# Side-chain replacements in a minibinder against a PhnB-like domain

The site on this PhnB-like domain-containing protein from Bacillota posed a mixed chemical problem: a binder had to cover aromatic and aliphatic side chains while accommodating the charged loops beside them. Nothing here was made or assayed, and all structures and binding effects were predicted.

Target sequence: MVTPYIIFYRQCEEAMDYYEKIFSGKNKEILRYNDYIPDGVTEDVSNYVLHGKMELFDTEITFADEFSKPVVSGNNIHLTIHPSDLAEGTKMYNELKEKGEVFLPPTETFYSPLHTVVQDKFGIVWNIIVI

Starting binder, 92 residues: HSLPEIFAEQIKKANPKEAAELAQTIFSIIQELVEQFHKAKSKKERKEILRQMVIYIALLVYAAAKADTPEGQARVLIARDLFADVVKIDKQ

Co-folded model of the target and the binder:
């Protein structure tokens, strides 16, 4: 089994909340620096995620913040998801494309009523295939 | 001055090679804290160890970013997982 570990630049909790809502994520858990550090010991990292996890579909994904140096998002890794029906897939596409980039617009194929590929506003590429 | 404050100042002044050495040292301290956590006899002692781990993990993130090496990035990932594991133990 291969599971994603996704790093965000200072936006990890925002991204986790976003994916929780869009994908009906389960068992979201967040460990934050401010749960353990008094303010002012180092640079203020109190709002950042040290370690997060959440189940999206049937996969547990690990999340964390980088806060010192911006992360670089690529286009060569795609996370494939299978929404339960056309309506759900269309709704996910419409939410994910906002402030993102559409790599493949919604397309009907012989294998799927909807195949679409979207890089979201956090830089994650979602390969959406309704089956 | 505390040891974390000394590291913070050193990281701020470090070049990438010096930052890589600091990251290695800080990671070793985190590993020692994990060992101390497993030997701890009280919840109060465990909570103090967890606090220290978070401080050094924050320092490791800064040092690894400045070093900009695959080894430094790997150490950060490992340190985050080590912390999550000991927190899970502390909650039982």
């Amino acid at each position: 089994m291969v599971t994603p570990y996704i790093i965000f630049y200072r936006q990890c909790e925002e991204a986790m909340d976003y994916y929780e809502k869009i994908f009906s994520g389960k068992n979201k858990e967040i460990l934050r620096y401010n749960d353990y550090i008094p303010d002012g010991v180092t640079e203020d990292v109190s709002n950042y995620v040290l370690h997060g996890k959440m189940e999206l579909f049937d996969t547990e994904i690990t999340f964390a913040d980088e806060f010192s140096k911006p992360v670089v998002s690529g286009n060569n890794i795609h996370l494939t998801i299978h929404p339960s029906d056309l309506a759900e897939g269309t709704k996910m596409y419409n939410e994910l494309k906002e402030k993102g980039e559409v790599f493949l617009p919604p397309t009907e194929t012989f294998y799927s009523p909807l195949h679409t590929v979207v890089q979201d506003k956090f830089g994650i590429v979602w390969n959406i295939i309704v089956i | 001055h505390s040891l974390p404050e000394i590291f913070a100042e050193q990281i701020k002044k470090a070049n990438p090679k010096e930052a890589a050495e600091l990251a290695q040292t800080i990671f070793s301290i985190i590993q020692e804290l994990v060992e101390q956590f497993h030997k701890a006899k009280s919840k109060k002692e465990r909570k103090e160890i967890l606090r220290q781990m978070v401080i050094y993990i924050a320092l490791l993130v800064y040092a690894a970013a400045k070093a900009d090496t695959p080894e430094g990035q790997a150490r950060v990932l490992i340190a985050r997982d080590l912390f999550a594991d000991v927190v899970k133990i502390d909650k039982q």

In the starting model, binder helix 3 lay against target Tyr33, Tyr36, Ile37 and Phe67, while helix 4 covered target strand residues including Leu31, Leu50 and His51. Each mutant was built from, and compared with, the best design so far, and only improvements were carried forward. Residues belong to the binder unless assigned to the target.

## Helix 3 and positions outside the interface

The p.Leu59Thr mutant was predicted to bind on par with the starting design. Neither side chain at this helix 3 position touched the target steadily, which probably explained the tolerance for a smaller, more polar residue.

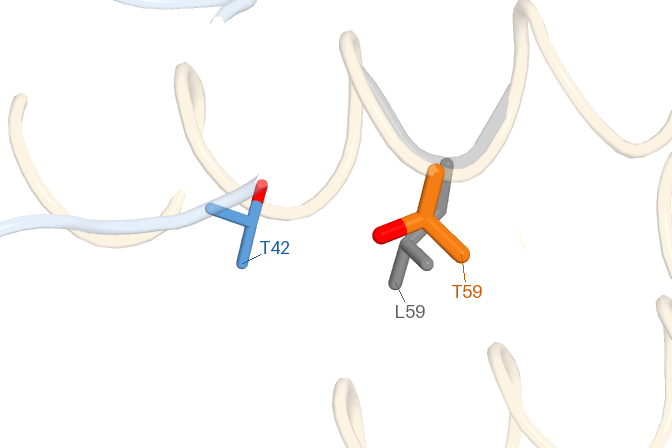
The p.Leu59Thr replacement near target Thr42, with the old side chain in gray, the new one in orange and target residues in blue. Here and below, any dashes link polar atoms that lie close in one sampled model; the text counts only contacts that most of the models share.

The binder bearing p.Lys17Glu and p.Val54Ala was modelled to engage the target more tightly, and both replacements were carried forward. Position 17, in helix 2, made no lasting contact with either charge. Val54 had rested against target Tyr33, Tyr36, Ile37 and Leu50; alanine kept only Ile37, while Val87 gained contact with target Tyr36. A smaller residue may have let the helices settle more comfortably, but neither replacement was examined alone.

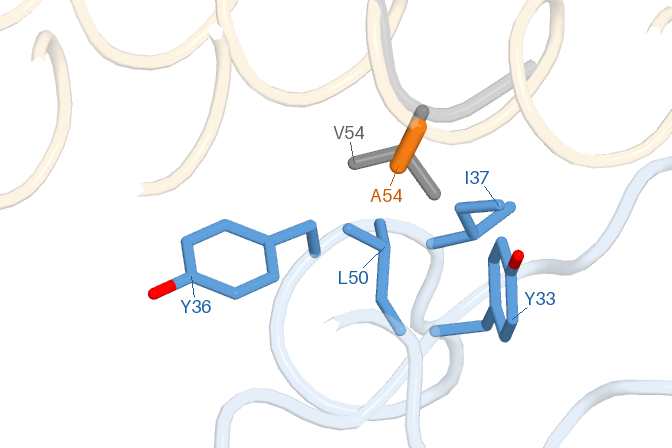
The p.Val54Ala replacement with target Tyr33, Tyr36, Ile37 and Leu50.

For p.Ile55Glu, the computed effect on binding was flat. Glutamate preserved isoleucine's contact with target Ile37, reached target Val41 and hydrogen-bonded to its backbone. The cost of placing a charge among nonpolar groups may have offset these additions.

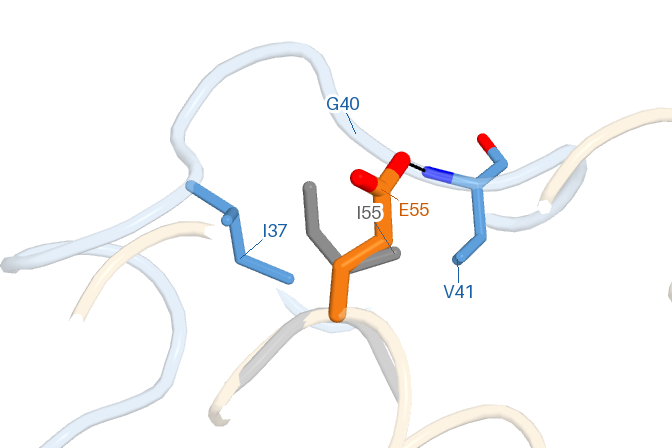
The p.Ile55Glu replacement with target Ile37, Gly40 and Val41.

The mutant combining p.Glu5Gly and p.Lys91Gln was expected to match the best design so far. Position 5, in helix 1, stayed clear of the target. Lys91, in helix 4, had only grazed target Glu29 and Leu31, so little was apparently lost when glutamine made no steady contact.

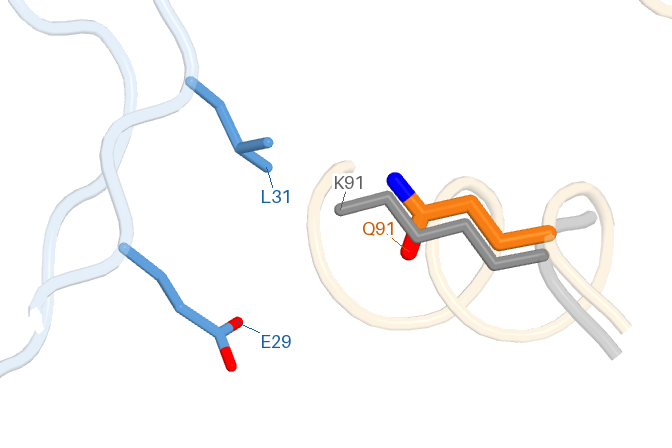
The p.Lys91Gln replacement with target Glu29 and Leu31.

The binder bearing p.Ala54Glu was predicted to engage the target less tightly. Position 54 left target Ile37 and instead hydrogen-bonded to the side chain and backbone of target Asn34. The binder shifted, separating its Leu50 from target Tyr36 and its Ile55 from target Ile37. A long, charged residue seemed ill suited to this nonpolar patch, despite its new hydrogen bonds.

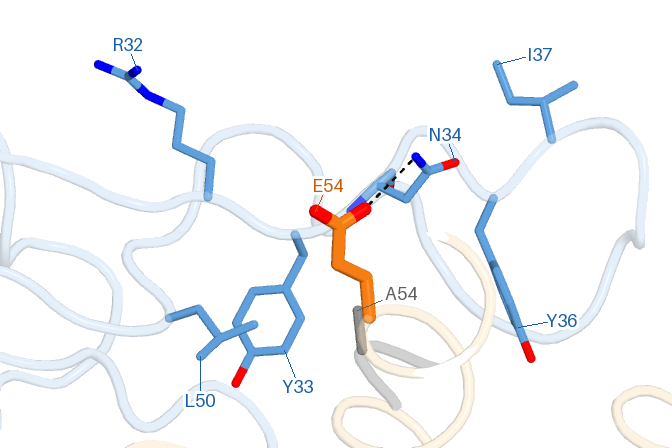
The p.Ala54Glu replacement with target Tyr33, Asn34, Tyr36 and Ile37.

## The paired faces of helices 3 and 4

The computed outcome of p.Phe83Tyr, in helix 4, was neutral for binding. The ring stayed against target Leu31 and Leu50 but lost target Tyr36. As the binder shifted, Ala54 left target Ile37, while the Arg51 backbone hydrogen-bonded to target Asn34 and Tyr62 reached target Val41. The added hydroxyl was apparently accommodated through an exchange of contacts.

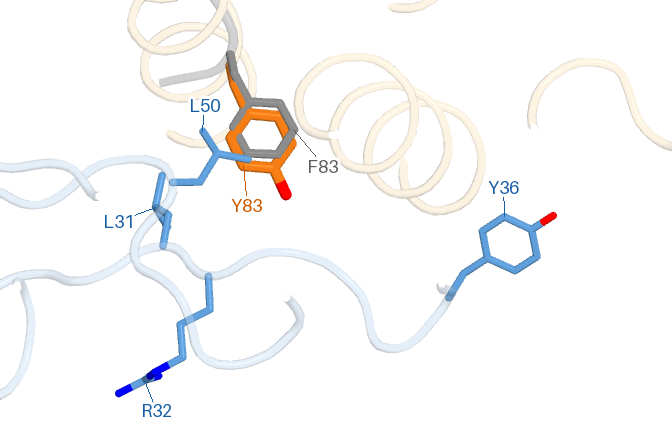
The p.Phe83Tyr replacement with target Leu31, Tyr36 and Leu50.

The p.Ala84Pro mutant was expected to bind more weakly than the best design so far. Proline still met target His51, as alanine had, but Arg80 lost its packing against target Leu50. Lacking a backbone amide hydrogen, proline probably distorted helix 4.

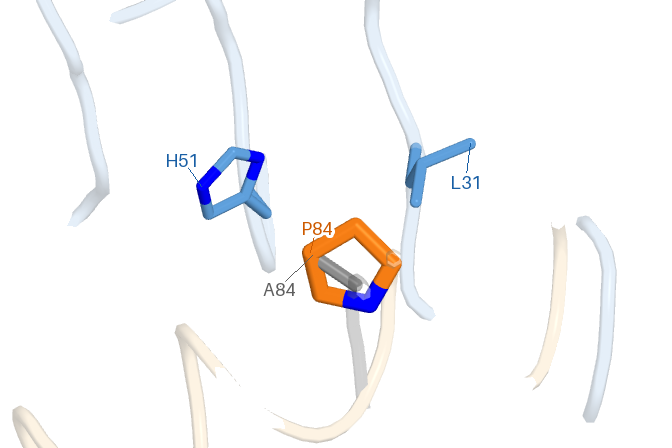
The p.Ala84Pro replacement with target Leu31 and His51.

With p.Val61Pro, the binder was modelled to hold the target less tightly. Position 61 kept its contact with target Phe67 and gained a backbone hydrogen bond to target Ser68, while Asp81 bonded to target His51. These contacts did not explain the decline; strain from a proline within helix 3 was a plausible cause.

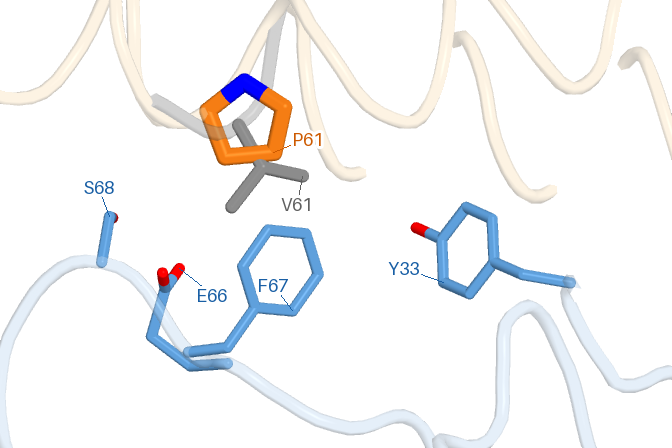
The p.Val61Pro replacement with target Phe67 and Ser68.

Together, p.Arg51Lys and p.Phe83His had a strongly negative computed effect on binding. Arg51 had leaned on target Tyr36, which lysine scarcely reached. Histidine retained target Leu50 but lost target Leu31 and Tyr36, and binder Leu50 and Val87 also left that tyrosine. A smaller, more polar ring probably covered this hydrophobic surface poorly, although either replacement could have caused the loss.

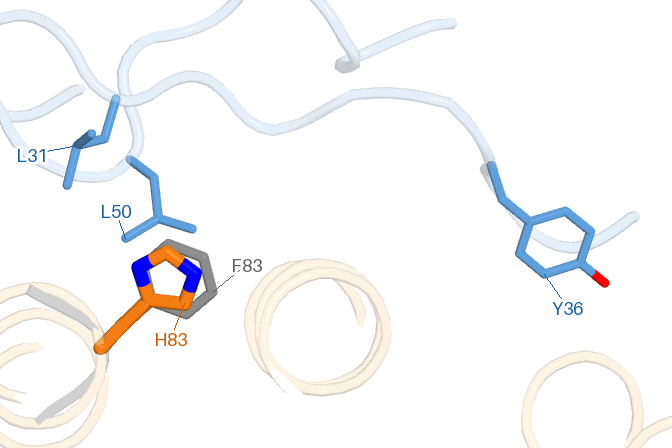
The p.Phe83His replacement with target Leu31, Tyr36 and Leu50.

The mutant carrying p.Ala54Leu and p.Ala58Trp was predicted to bind far more weakly. The two alanines had sat against target Ile37 and Tyr33, respectively; with the larger residues, no reliable binding arrangement emerged. Crowding on this face of helix 3 was a likely reason, but it could not be assigned to one position.

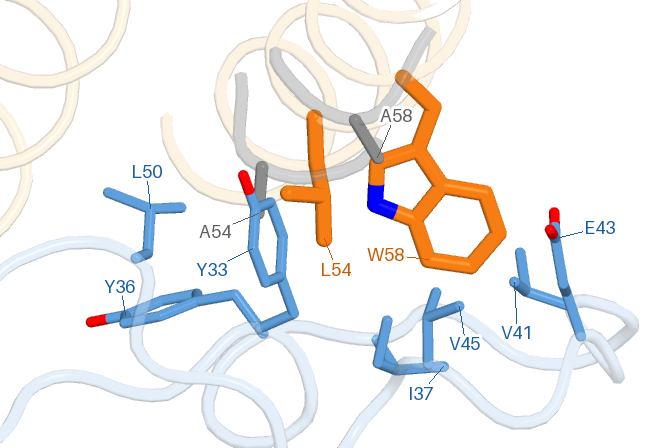
The p.Ala54Leu and p.Ala58Trp replacements with target Tyr33, Tyr36 and Ile37.

The binder bearing p.Ile55Leu was predicted to engage the target as tightly as the best design so far. Both isomers contacted target Ile37. Together with the glutamate result, this suggested that position 55 was permissive of shape and polarity.

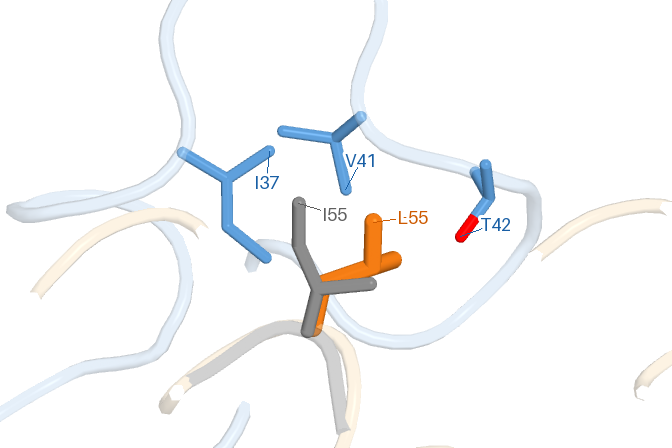
The p.Ile55Leu replacement with target Ile37, Val41 and Thr42.

For p.Ile57Leu with p.Phe83Met, the computed outcome was unfavorable to binding. Leucine preserved the contacts of position 57 with target Tyr33 and Leu50. Methionine kept target Tyr36 and Leu50 but lost target Leu31. A flexible chain may have substituted poorly for a flat ring, though altered branching at position 57 could also have contributed.

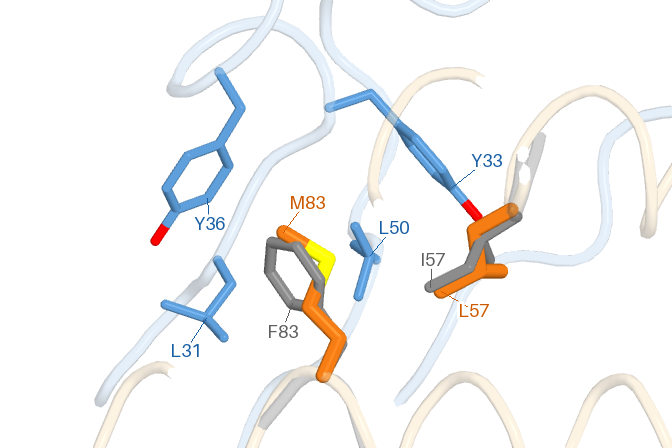
The p.Ile57Leu and p.Phe83Met replacements with target Leu31, Tyr33, Tyr36 and Leu50.

## The interface rim and outlying helices

The p.Tyr62Arg mutant was expected to bind more strongly and became the best design so far. In helix 3, tyrosine had lain against target Val45, Phe67 and Ser68. Arginine kept Phe67, formed a salt bridge with target Glu43 and hydrogen-bonded to target Thr42, although Ala65 lost contact with target Lys69. Its long stem and cationic tip appeared to suit an aromatic ring beside an acidic loop.

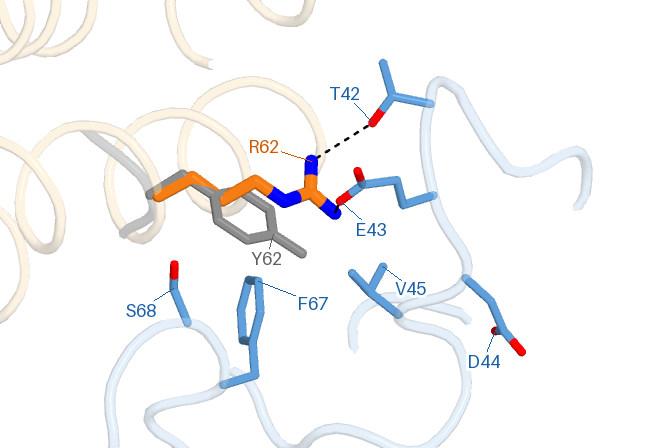
The p.Tyr62Arg replacement with target Thr42, Glu43, Val45, Phe67 and Ser68.

The binder bearing p.Pro4Leu was modelled to hold the target about equally well. Neither residue at this helix 1 position made a persistent contact, so the added hydrophobic surface presumably went unused.

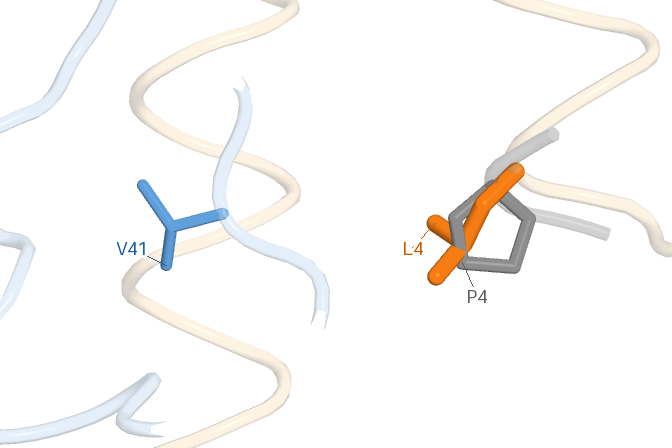
The p.Pro4Leu replacement with target Val41.

The computed effect of p.Leu77Asn on binding was positive, and the replacement was retained. Leucine, in helix 4, had packed against target Tyr5, whereas asparagine only brushed target Tyr5 and Ile7. The contacts did not account for the gain, though a smaller polar residue may have fitted better beside the tyrosine.

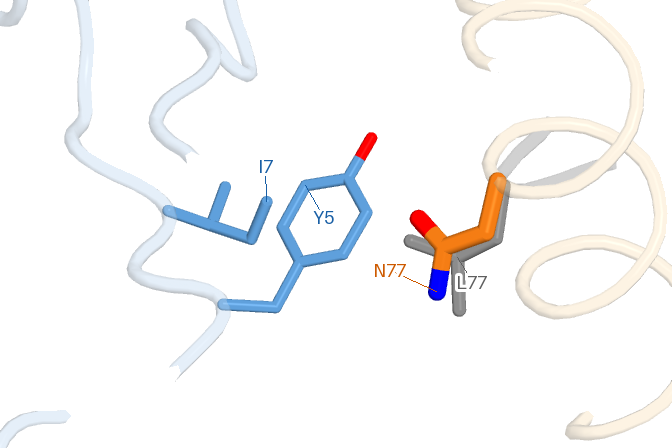
The p.Leu77Asn replacement with target Tyr5 and Ile7.

The p.Glu35Ala mutant was predicted to show binding comparable to the best design so far. This helix 2 position had no steady target contact before or after, consistent with its charge being dispensable.

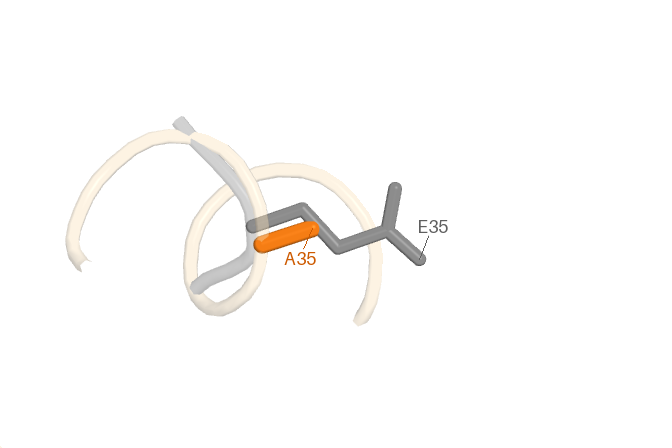
The p.Glu35Ala replacement, with no target residue close enough to be drawn.

## The assembled interface

The best design overall carried p.Lys17Glu, p.Val54Ala, p.Tyr62Arg and p.Leu77Asn. Its interface was modelled with confidence, and it was predicted to bind far better than the starting design.

Final binder: HSLPEIFAEQIKKANPEEAAELAQTIFSIIQELVEQFHKAKSKKERKEILRQMAIYIALLVRAAAKADTPEGQARVNIARDLFADVVKIDKQ

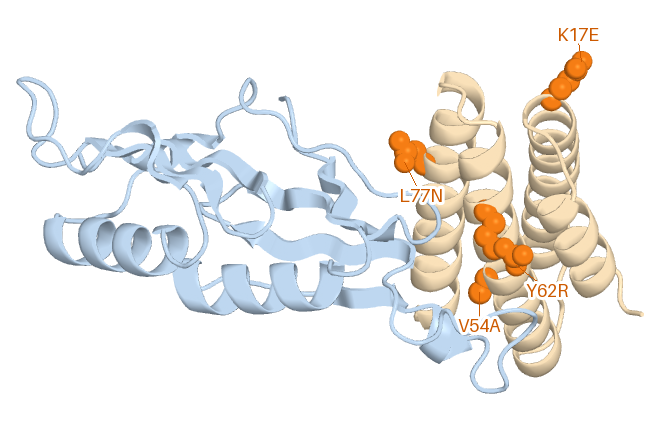
The final complex, with the target in pale blue, the binder in pale orange and side chains differing from the start as orange spheres.

The predictions favored a hydrophobic center, with binder Leu50, Ile57, Val61, Phe83 and Val87 covering target Leu31, Tyr33, Tyr36, Leu50 and Phe67. A large aromatic ring, phenylalanine or tyrosine, suited position 83, and alanine suited positions 54 and 58, although these preferences rested partly on paired replacements. Position 55 was more forgiving.

Around that center, the models favored arginine at position 62, facing target Glu43, and asparagine over leucine at position 77. The final model also paired Arg51 with target Asp39 and Asp68 with target Lys69, while Arg80 hydrogen-bonded to the backbone of target Asp65 and Asp81 to target Tyr5; none of these was varied alone. The predictions argued against proline at positions 61 and 84, glutamate at 54, combined bulk at 54 and 58, and the pairs that put histidine or methionine at 83.